# Designing a nanobody against adenylate cyclase CyaB

The target is adenylate cyclase CyaB from Alphaproteobacteria.

Target sequence: MAAAISTTTALQAKGMLCDPGSHFDGRYEVERKYRVHSLEPFRSKILSMGAVPFTLGNVETDIFLDQPDGRLALNDQQQVVRLMQPSGRVLWICKGPGSDRCVAMDLDGSEKTLEMLSALGFVGTGRLVKQRDIYFAGDFHITLDRLEGLGCFVEIAVMSDAADSLSYWATRIGEFANGLGLDAAQAEERSYRAMMTGKDGAGDLPQT

Starting nanobody, numbered sequentially along the chain: EVQLVESGGGLVQAGGSLRLSCVASGIITDFTYMAWYRQPPGNERDWVATIFLTDTYYADSVKGRFTVSRDNAKNTLYLQMNSLEPEDTATYYCWDYDENIWGQGTLVTVSS

Predicted complex (target, then binder):
Amino acid sequence: MAAAISTTTALQAKGMLCDPGSHFDGRYEVERKYRVHSLEPFRSKILSMGAVPFTLGNVETDIFLDQPDGRLALNDQQQVVRLMQPSGRVLWICKGPGSDRCVAMDLDGSEKTLEMLSALGFVGTGRLVKQRDIYFAGDFHITLDRLEGLGCFVEIAVMSDAADSLSYWATRIGEFANGLGLDAAQAEERSYRAMMTGKDGAGDLPQT
Amino acid sequence: EVQLVESGGGLVQAGGSLRLSCVASGIITDFTYMAWYRQPPGNERDWVATIFLTDTYYADSVKGRFTVSRDNAKNTLYLQMNSLEPEDTATYYCWDYDENIWGQGTLVTVSS
């Protein structure tokens, strides 16, 4: 508890007490990812549009877990324990079945959670580290990401409870991205995890 | 897109050994989570073994007899099967966790 208290005080001093998990208030996520050369032009542009910072300067470490037989993946499911520094927050994120279902909650800490998952037979299936800034602009969640070895990315997402609104929001995300100067040539359909595991082409993607 | 091709199956007497191979068309690395499954005649696919980084996991029925390994330079996953029993008769499949793709399978028949 002393380390947790000390971490909380340091995060309060940096103004990093935003809770990304509390903003996972929908059950569905629609998202588009774009590869960019640099984040700063986009940061400047969204700020000029009145985007509100949610979390800045976080390093997210995602620990992916499944049964050894890959049972979650076979059922089109995924579970992640996400550690965020310097905010000190820990999220448990469960996705699927299906590409849009996403439910998450805050955890009090990662150590005992990982011990419990291990006791239930879960094993690590991967690890992903990224630097991420999150902004809100109306309904849009805008993330500015930097991943070592992969480069820089902008993600635009909307959370919704209405499954029948997903097509509408996909269109709206595309329009918003076009307004930022992001087009289809920069679209990246692969997940960060897929890019990290493939490695052979990750650093060779076209640059703008 | 990754494609997986298994080979090395065949007919073998009980107590014998076989080594199965699964060649991937794409690049595999230590970070590629891969598994072997098998489907006995008339039954569902059963998990056999998994490899990720330096960790290996085995179904209880094959522990001590089977060894999963890989050679990243050859984009190949292996299953060394020793002390084979008639109950090991099955079509063996290679599986890539991230792509959720299967090979075509290679038949192993263990005769008594």
């Amino acid at each position: 508890m002393a380390a947790a208290i000390s971490t909380t005080t340091a995060l309060q001093a940096k103004g990093m007490l935003c809770d990304p998990g509390s903003h996972f208030d929908g059950r569905y996520e629609v998202e588009r990812k774009y590869r960019v050369h640099s984040l700063e032009p986009f940061r400047s542009k969204i700020l000029s549009m009145g985007a509100v910072p949610f979390t800045l300067g976080n390093v997210e470490t995602d620990i992916f877990l499944d049964q050894p037989d890959g049972r979650l993946a076979l059922n089109d499911q995924q579970q992640v324990v996400r550690l965020m520094q310097p905010s000190g927050r820990v999220l448990w994120i469960c996705k699927g079945p299906g590409s849009d279902r996403c439910v998450a909650m805050d955890l009090d800490g990662s150590e005992k959670t990982l011990e419990m998952l291990s006791a239930l037979g879960f094993v690590g299936t991967g690890r992903l580290v990224k630097q991420r800034d999150i902004y809100f602009a109306g309904d849009f969640h805008i993330t500015l990401d930097r991943l070592e070895g992969l480069g820089c990315f902008v993600e635009i997402a909307v959370m919704s409870d209405a499954a029948d609104s997903l097509s509408y929001w996909a269109t709206r995300i595309g329009e918003f991205a076009n307004g930022l100067g992001l087009d289809a040539a920069q679209a990246e359909e692969r997940s960060y995890r897929a890019m990290m595991t493939g490695k052979d082409g990750a650093g060779d993607l076209p640059q703008t | 897109e990754v494609q997986l091709v298994e080979s090395g199956g065949g007919l073998v007497q009980a107590g014998g050994s076989l080594r199965l191979s699964c060649v991937a068309s794409g690049i595999i690395t230590d970070f590629t989570y891969m598994a072997w499954y098998r489907q006995p005649p008339g039954n569902e696919r059963d998990w056999v073994a998994t490899i990720f980084l330096t960790d290996t996991y085995y179904a209880d029925s094959v522990k001590g007899r089977f060894t999963v390994s890989r050679d990243n330079a050859k984009n190949t996953l292996y299953l060394q099967m020793n002390s084979l029993e008639p109950e090991d008769t099955a079509t063996y499949y290679c599986w890539d966790y991230d792509e959720n793709i299967w090979g075509q399978g290679t038949l192993v028949t263990v005769s008594s």

All structures and effects described here are unverified predictions from a structural model, not measurements.

## CDR1 and CDR3 at the target surface

The first step is Phe31→Asp/Tyr97→Lys. The binder's Phe31, in CDR1, only grazes target Thr197. Its Tyr97, in CDR3, hydrogen-bonds to target Asp66 and rests against Gly70, Ala73 and Thr125.

The pair is expected to raise affinity for the target, and it becomes the running best. Asp31 forms a salt bridge with target Arg193 and also hydrogen-bonds to it through its own backbone. Lys97 lies along target Asp66, Ala73 and Thr125, hydrogen-bonding to the threonine. Each new charge sits near an opposite one, which probably helps, though this step cannot divide the credit.

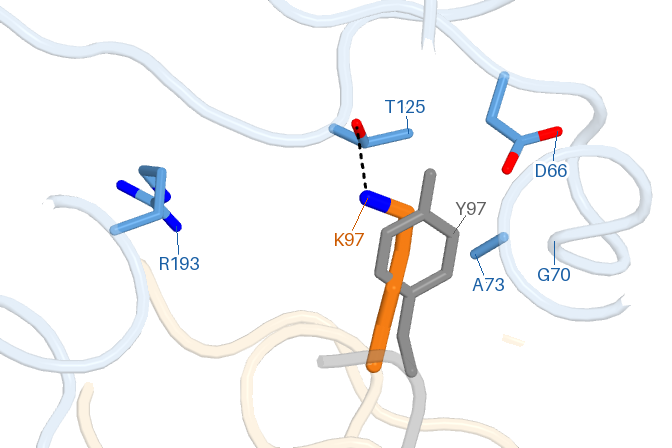
Tyr97→Lys near target Asp66, Ala73 and Thr125, with the old side chain in gray, the new one in orange and target residues in blue. Dashes in these pictures mark polar contacts in a single prediction; some don't hold up in repeat predictions, and the text doesn't count them.

## Around the target's Pro68 and Gly198 loops

Consider Thr50→Val in CDR2, where the threonine hydrogen-bonds to the backbone of target Pro68. Relative to the running best, predicted affinity is sharply lowered, so Thr50 stays. The variant has no reliable placement on the target. Valine is nearly the same shape as threonine but lacks the hydroxyl, which suggests that this hydrogen bond helps seat the binder.

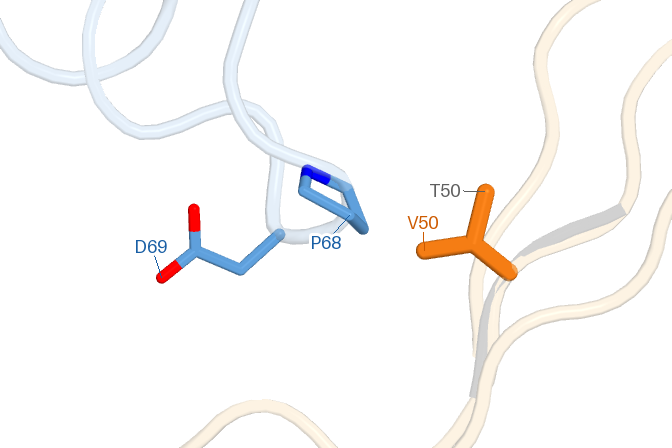
Thr50→Val, laid onto the earlier design's pose, beside target Pro68 and Asp69.

Next comes Gly26→Thr, at a CDR1 position that just brushes target Lys199. Taken alone, this variant is predicted to bind about as tightly as the running best, and it is not kept. Thr26 hydrogen-bonds to the backbone of target Gly198, and the binder's Glu99 now meets target Ala194. A new bond on an exposed loop may do little more than replace one to water.

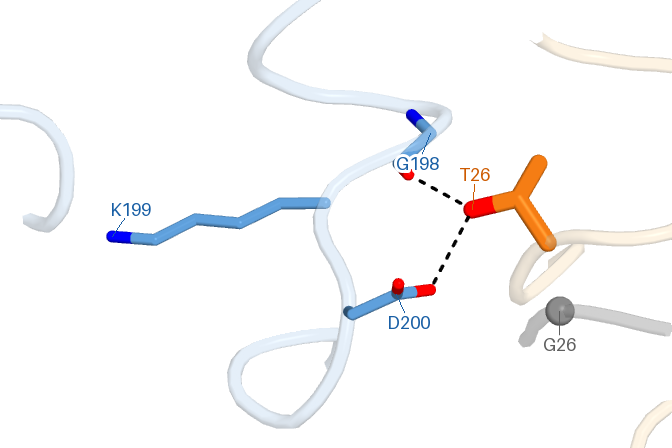
Gly26→Thr beside target Gly198, Lys199 and Asp200.

Tyr33→Phe removes a hydroxyl from CDR1. The tyrosine hydrogen-bonds to the backbone of target Gln67 and Pro68 while leaning on Thr125. The substitution seems to enhance predicted affinity, and it is carried forward.

Phe33 keeps the Thr125 contact without the hydrogen bonds, and the binder's Glu99 again reaches target Ala194. The contacts do not clearly explain the gain. Perhaps the hydroxyl costs more to strip of water than its bonds repay. Set beside Thr50, it shows that hydroxyls aimed at the same loop can differ greatly in value.

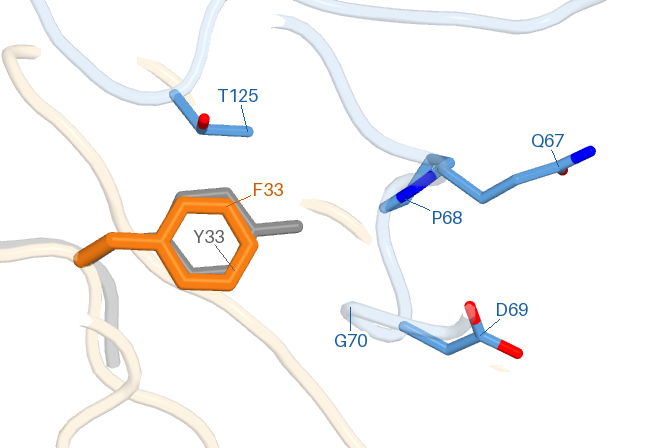
Tyr33→Phe among target Gln67, Pro68 and Thr125.

## The Thr125 strand and its neighbors

Ile27→Tyr/Phe52→Gln/Tyr57→Val changes CDR1 and CDR2 together. The binder's Ile27 touches target Gly201, Phe52 covers the strand from Gly124 to Gly126, and Tyr57 lies against Pro68 and Val123.

The combination is a large predicted loss for binding and is discarded. Tyr27 only skims target Gly198. Gln52 hydrogen-bonds to the backbone of target Thr125 but loses the flanking glycines, and Val57 reaches only Pro68. In CDR3, Asp98 and Glu99 lose their close fit against target Arg193 and Ala194. Glycines leave a strand open to flat rings, so reduced aromatic cover is a plausible cause, although no substitution is isolated.

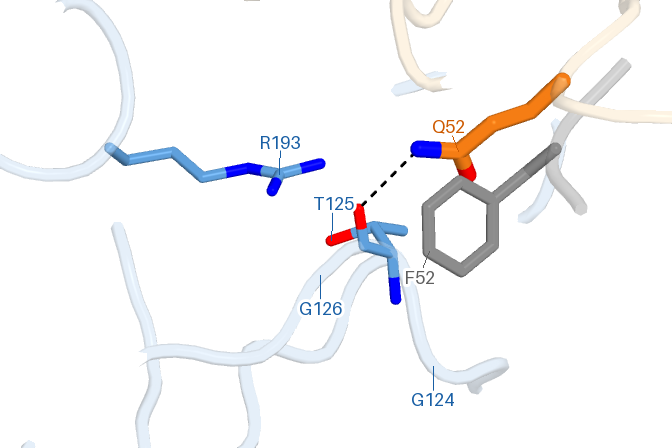
Phe52→Gln over target Gly124, Thr125 and Gly126.

The next step is Gly26→Leu/Asp31→Asn/Lys97→Arg. Here the binder's Gly26 lightly touches target Gly201, Asp31 pairs with Arg193, and Lys97 hydrogen-bonds to Thr125 beside Asp66. The change seems to hurt predicted binding, and none of it is kept.

The binder shifts, and its Trp102 leaves target Leu74. Leu26 finds no lasting partner, while neutral Asn31 gives up Arg193 for a faint contact with Leu205. Arg97 gains a salt bridge to target Asp66 but also approaches the positive Arg193. Losing an attraction to that arginine while adding a repulsion could outweigh the new bridge.

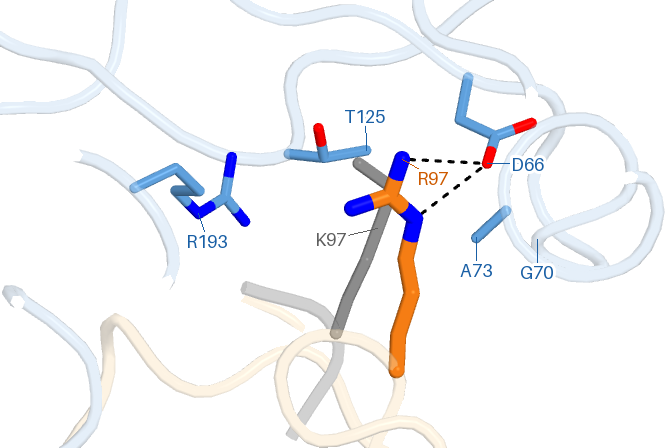
Lys97→Arg with target Asp66, Thr125 and Arg193.

## Along the target's Arg193 helix and the loop beyond

Ile27→Ala trims the CDR1 side chain that rests on target Gly201. It is expected to leave affinity roughly intact, and the running best keeps Ile27. Ala27 makes only glancing contact with target Thr197 and Lys199, while the binder's Phe33 picks up target Gly70. The bulk of the isoleucine apparently contributes little.

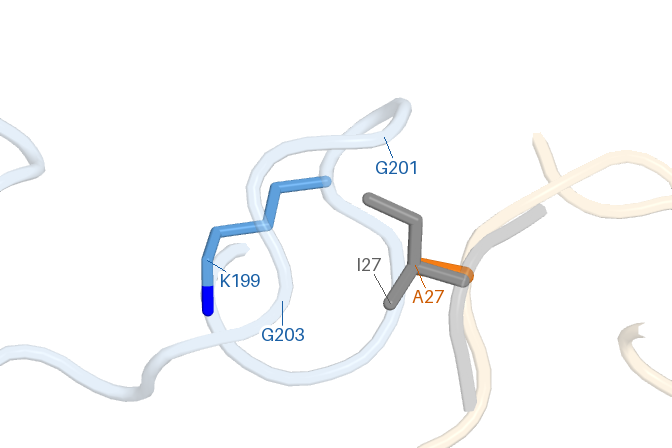
Ile27→Ala near target Lys199, Gly201 and Gly203.

Consider Asp96→His, at a CDR3 position with no persistent target contact. Predicted affinity is raised, and this becomes the running best. His96 sits against target Thr197 and hydrogen-bonds to its backbone. Next door, the binder's Lys97 gains a salt bridge to target Asp66, although Glu99 loses target Ala194.

Backbone carbonyls near the end of a helix suit a donor such as histidine better than a carboxylate. Removing the neighboring negative charge may also free Lys97 to pair with the target.

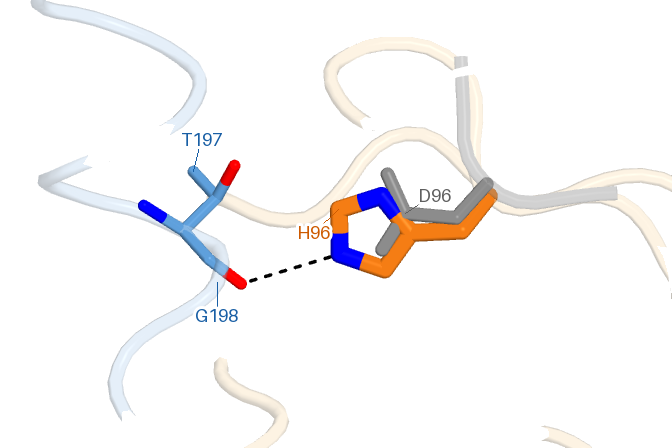
Asp96→His beside target Thr197 and Gly198.

Gly26→Asn/Asp31→Arg/Thr32→Ser falls entirely within CDR1. Gly26 and Thr32 make marginal contacts with target Lys199 and Thr197 respectively, and Asp31 holds Arg193. This variant is predicted to bind less tightly than the running best, so it is set aside.

The binder moves. Asn26 has no steady partner, and Arg31 merely grazes target Met196 and Thr197. The binder's Ser32 and Thr29 hydrogen-bond to the backbone of target Thr197, but His96 loses its own bond there. Lys97 loses its hydrogen bond to target Thr125 and nears Arg193. The charge reversal at position 31 is the likeliest culprit, though it is not tested alone.

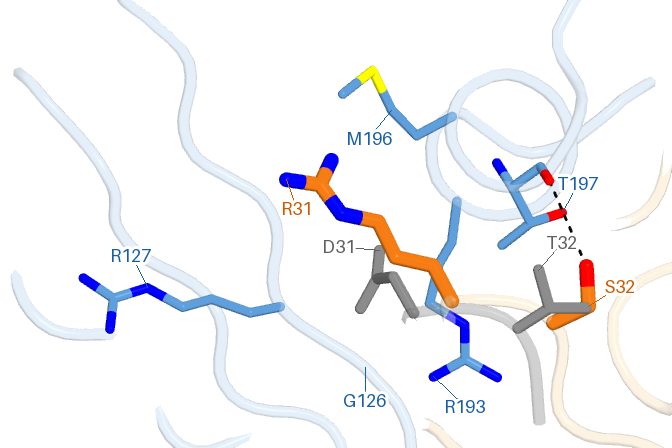
Asp31→Arg/Thr32→Ser near target Arg193, Met196 and Thr197.

Asp31→Tyr/His96→Asp replaces the binder residues bonded to target Arg193 and the Thr197 backbone. It seems to diminish modelled affinity greatly, and it is dropped. In a shifted pose, Tyr31 lies against target Leu205 and Gln207, Asp96 forms a salt bridge with Lys199, and the binder's Lys97 leaves target Thr125. The new contacts appear to be poor replacements for those along the helix. Since the step also undoes the histidine substitution, the tyrosine cannot take all the blame.

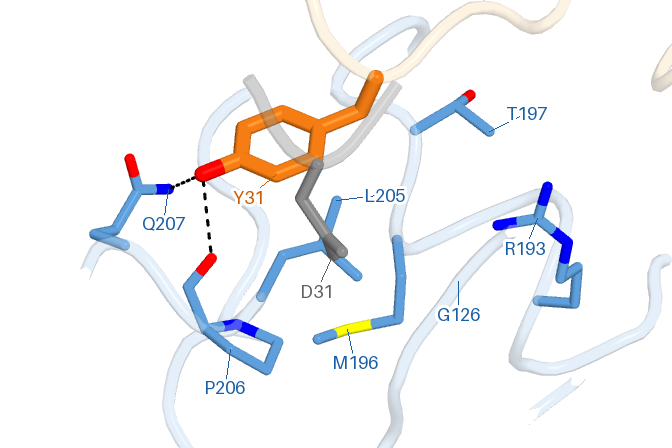
Asp31→Tyr with target Arg193, Leu205 and Gln207.

## The rim of the interface

Asp55→Asn removes a charge from a CDR2 residue that has no regular contact with the target. It is predicted to be binding-neutral and is not adopted. Asn55 finds no partner either, so the target probably has little way to tell them apart.

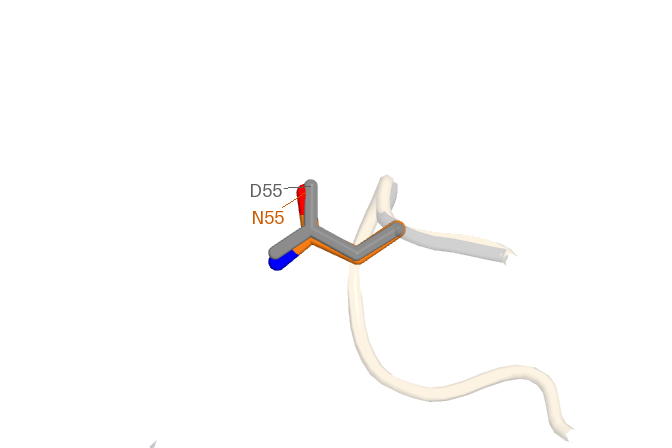
Asp55→Asn, with no target residue close enough to be drawn.

Gly26→Ser/Thr54→Ser/Glu99→Thr touches every CDR. The binder's Gly26 brushes target Lys199, Thr54 has no steady contact, and Glu99 lies against target Gly198. The change seems to help predicted binding, and all three substitutions are carried forward.

Ser26 now nestles against target Gly198, and Thr99 against Ala194. Ser54 remains clear of the target, while the binder's Lys97 adds a contact with target Gly70. Small, uncharged side chains may fit this rim better, but the individual contributions are unknown.

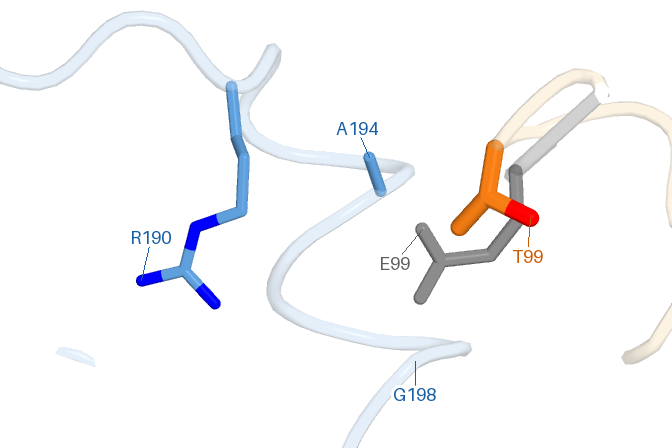
Glu99→Thr near target Arg190, Ala194 and Gly198.

## Facing the target's Arg193

Phe52→Pro/Asp98→Glu alters the CDR2 ring covering target Gly124 to Gly126 and a CDR3 acid. Asp98 forms a salt bridge with target Arg193 and a hydrogen bond with Thr197. The pair is expected to lower affinity, and the running best stands.

Glu98 keeps the salt bridge but not the hydrogen bond, and Pro52 scarcely reaches the strand. The binder's Thr50 loses its bond to target Pro68, and Lys97 loosens from Gly70 and Thr125. New contacts, from the binder's Asp31 to target Gly126 and Arg127 and from its Val5 to target Pro206, do not compensate. Either the missing ring or the longer acid could be responsible.

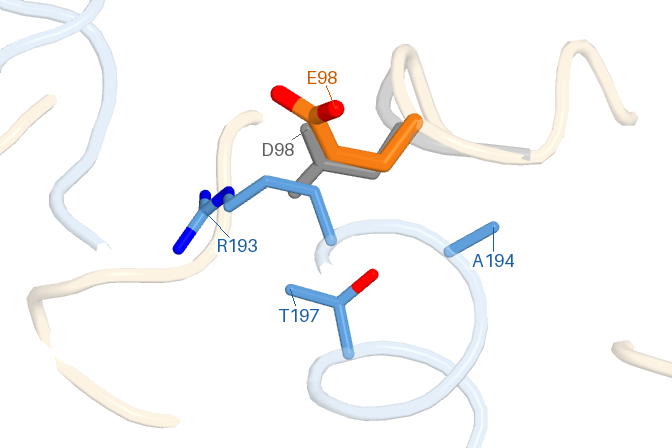
Asp98→Glu beside target Arg193, Ala194 and Thr197.

Consider Asp98→Pro, which replaces that same partner of target Arg193 and Thr197. Predicted affinity is greatly lowered, so Asp98 remains. Pro98 retains only a nonpolar contact with Thr197. The binder shifts, its Val2 and Ser26 leave target Gly198, and Asp31 loses its backbone bond to Arg193. The lost charge probably matters, though proline also restricts the backbone and may reshape CDR3.

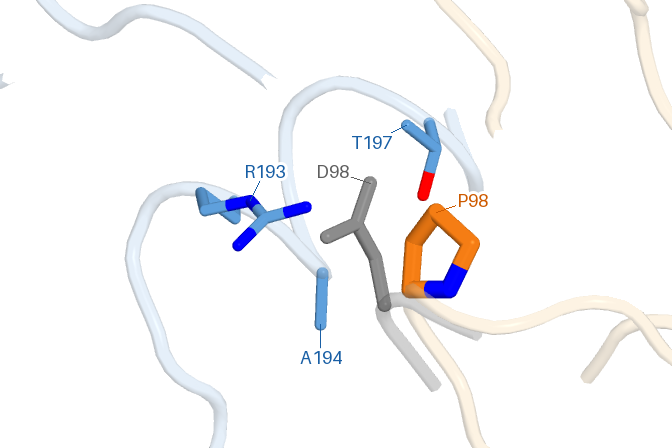
Asp98→Pro beside target Arg193, Ala194 and Thr197.

Asp31→Phe restores the starting residue in place of the CDR1 acid paired with target Arg193. Taken alone, this variant is expected to bind far less tightly than the running best, and it is not kept. The model cannot place it on the target with confidence. This isolates position 31 and suggests that the current design depends on its aspartate, in keeping with the setbacks in the steps that included Asn, Arg or Tyr there.

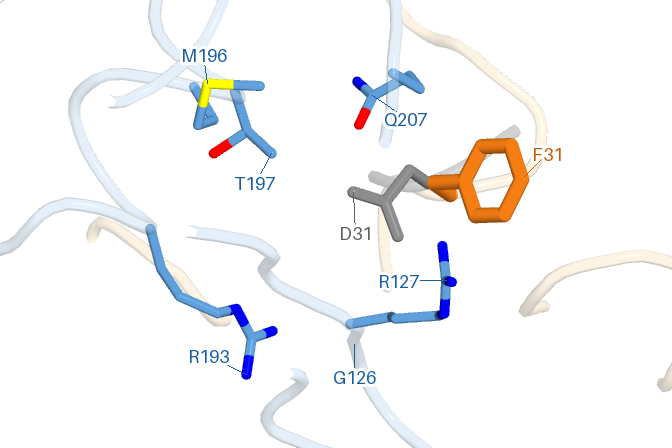
Asp31→Phe near target Arg193, Met196 and Thr197.

## What this target wants

The best design carries Gly26→Ser/Phe31→Asp/Tyr33→Phe/Thr54→Ser/Asp96→His/Tyr97→Lys/Glu99→Thr. It is predicted to bind far better than the starting nanobody, with a confidently modelled interface.

Final sequence: EVQLVESGGGLVQAGGSLRLSCVASSIITDDTFMAWYRQPPGNERDWVATIFLSDTYYADSVKGRFTVSRDNAKNTLYLQMNSLEPEDTATYYCWHKDTNIWGQGTLVTVSS

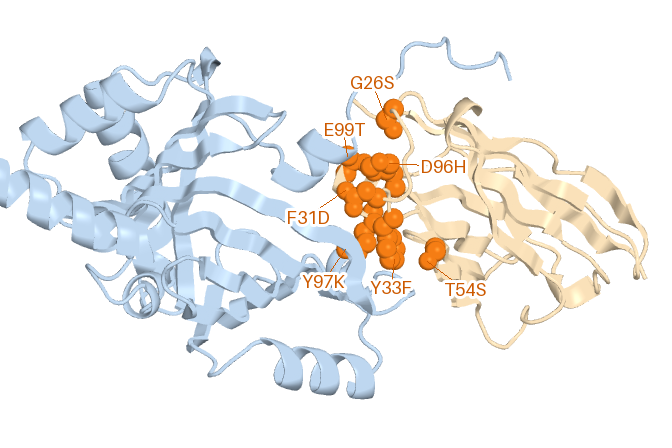
The whole final complex, with the target in pale blue, the binder in pale orange and the side chains that differ from the start as orange spheres.

Above all, the predictions favor short acids at binder positions 31 and 98, both paired with target Arg193. Close by, they favor histidine at 96 for the backbone of target Thr197, and lysine at 97 to reach Asp66 and Thr125.

At the target's Pro68 loop, the binder's Thr50 appears to need its hydroxyl, whereas position 33 does better as a plain phenyl ring against Thr125. The binder's Phe52 and Tyr57 look worth keeping over the target's Val123 to Gly126 strand, although they are changed only in combinations. Its Tyr37, Trp47 and Trp95 line the target surface from Pro68 to Leu74 but go untested. Small polar residues fit at binder positions 26 and 99, and positions 27 and 55 tolerate the single substitutions tried.

The predictions argue against removing either acid facing Arg193, bringing positive charge near it, or giving up aromatic cover on the strand. They also warn against trusting a new hydrogen bond or salt bridge that comes at the cost of the binder's established pose.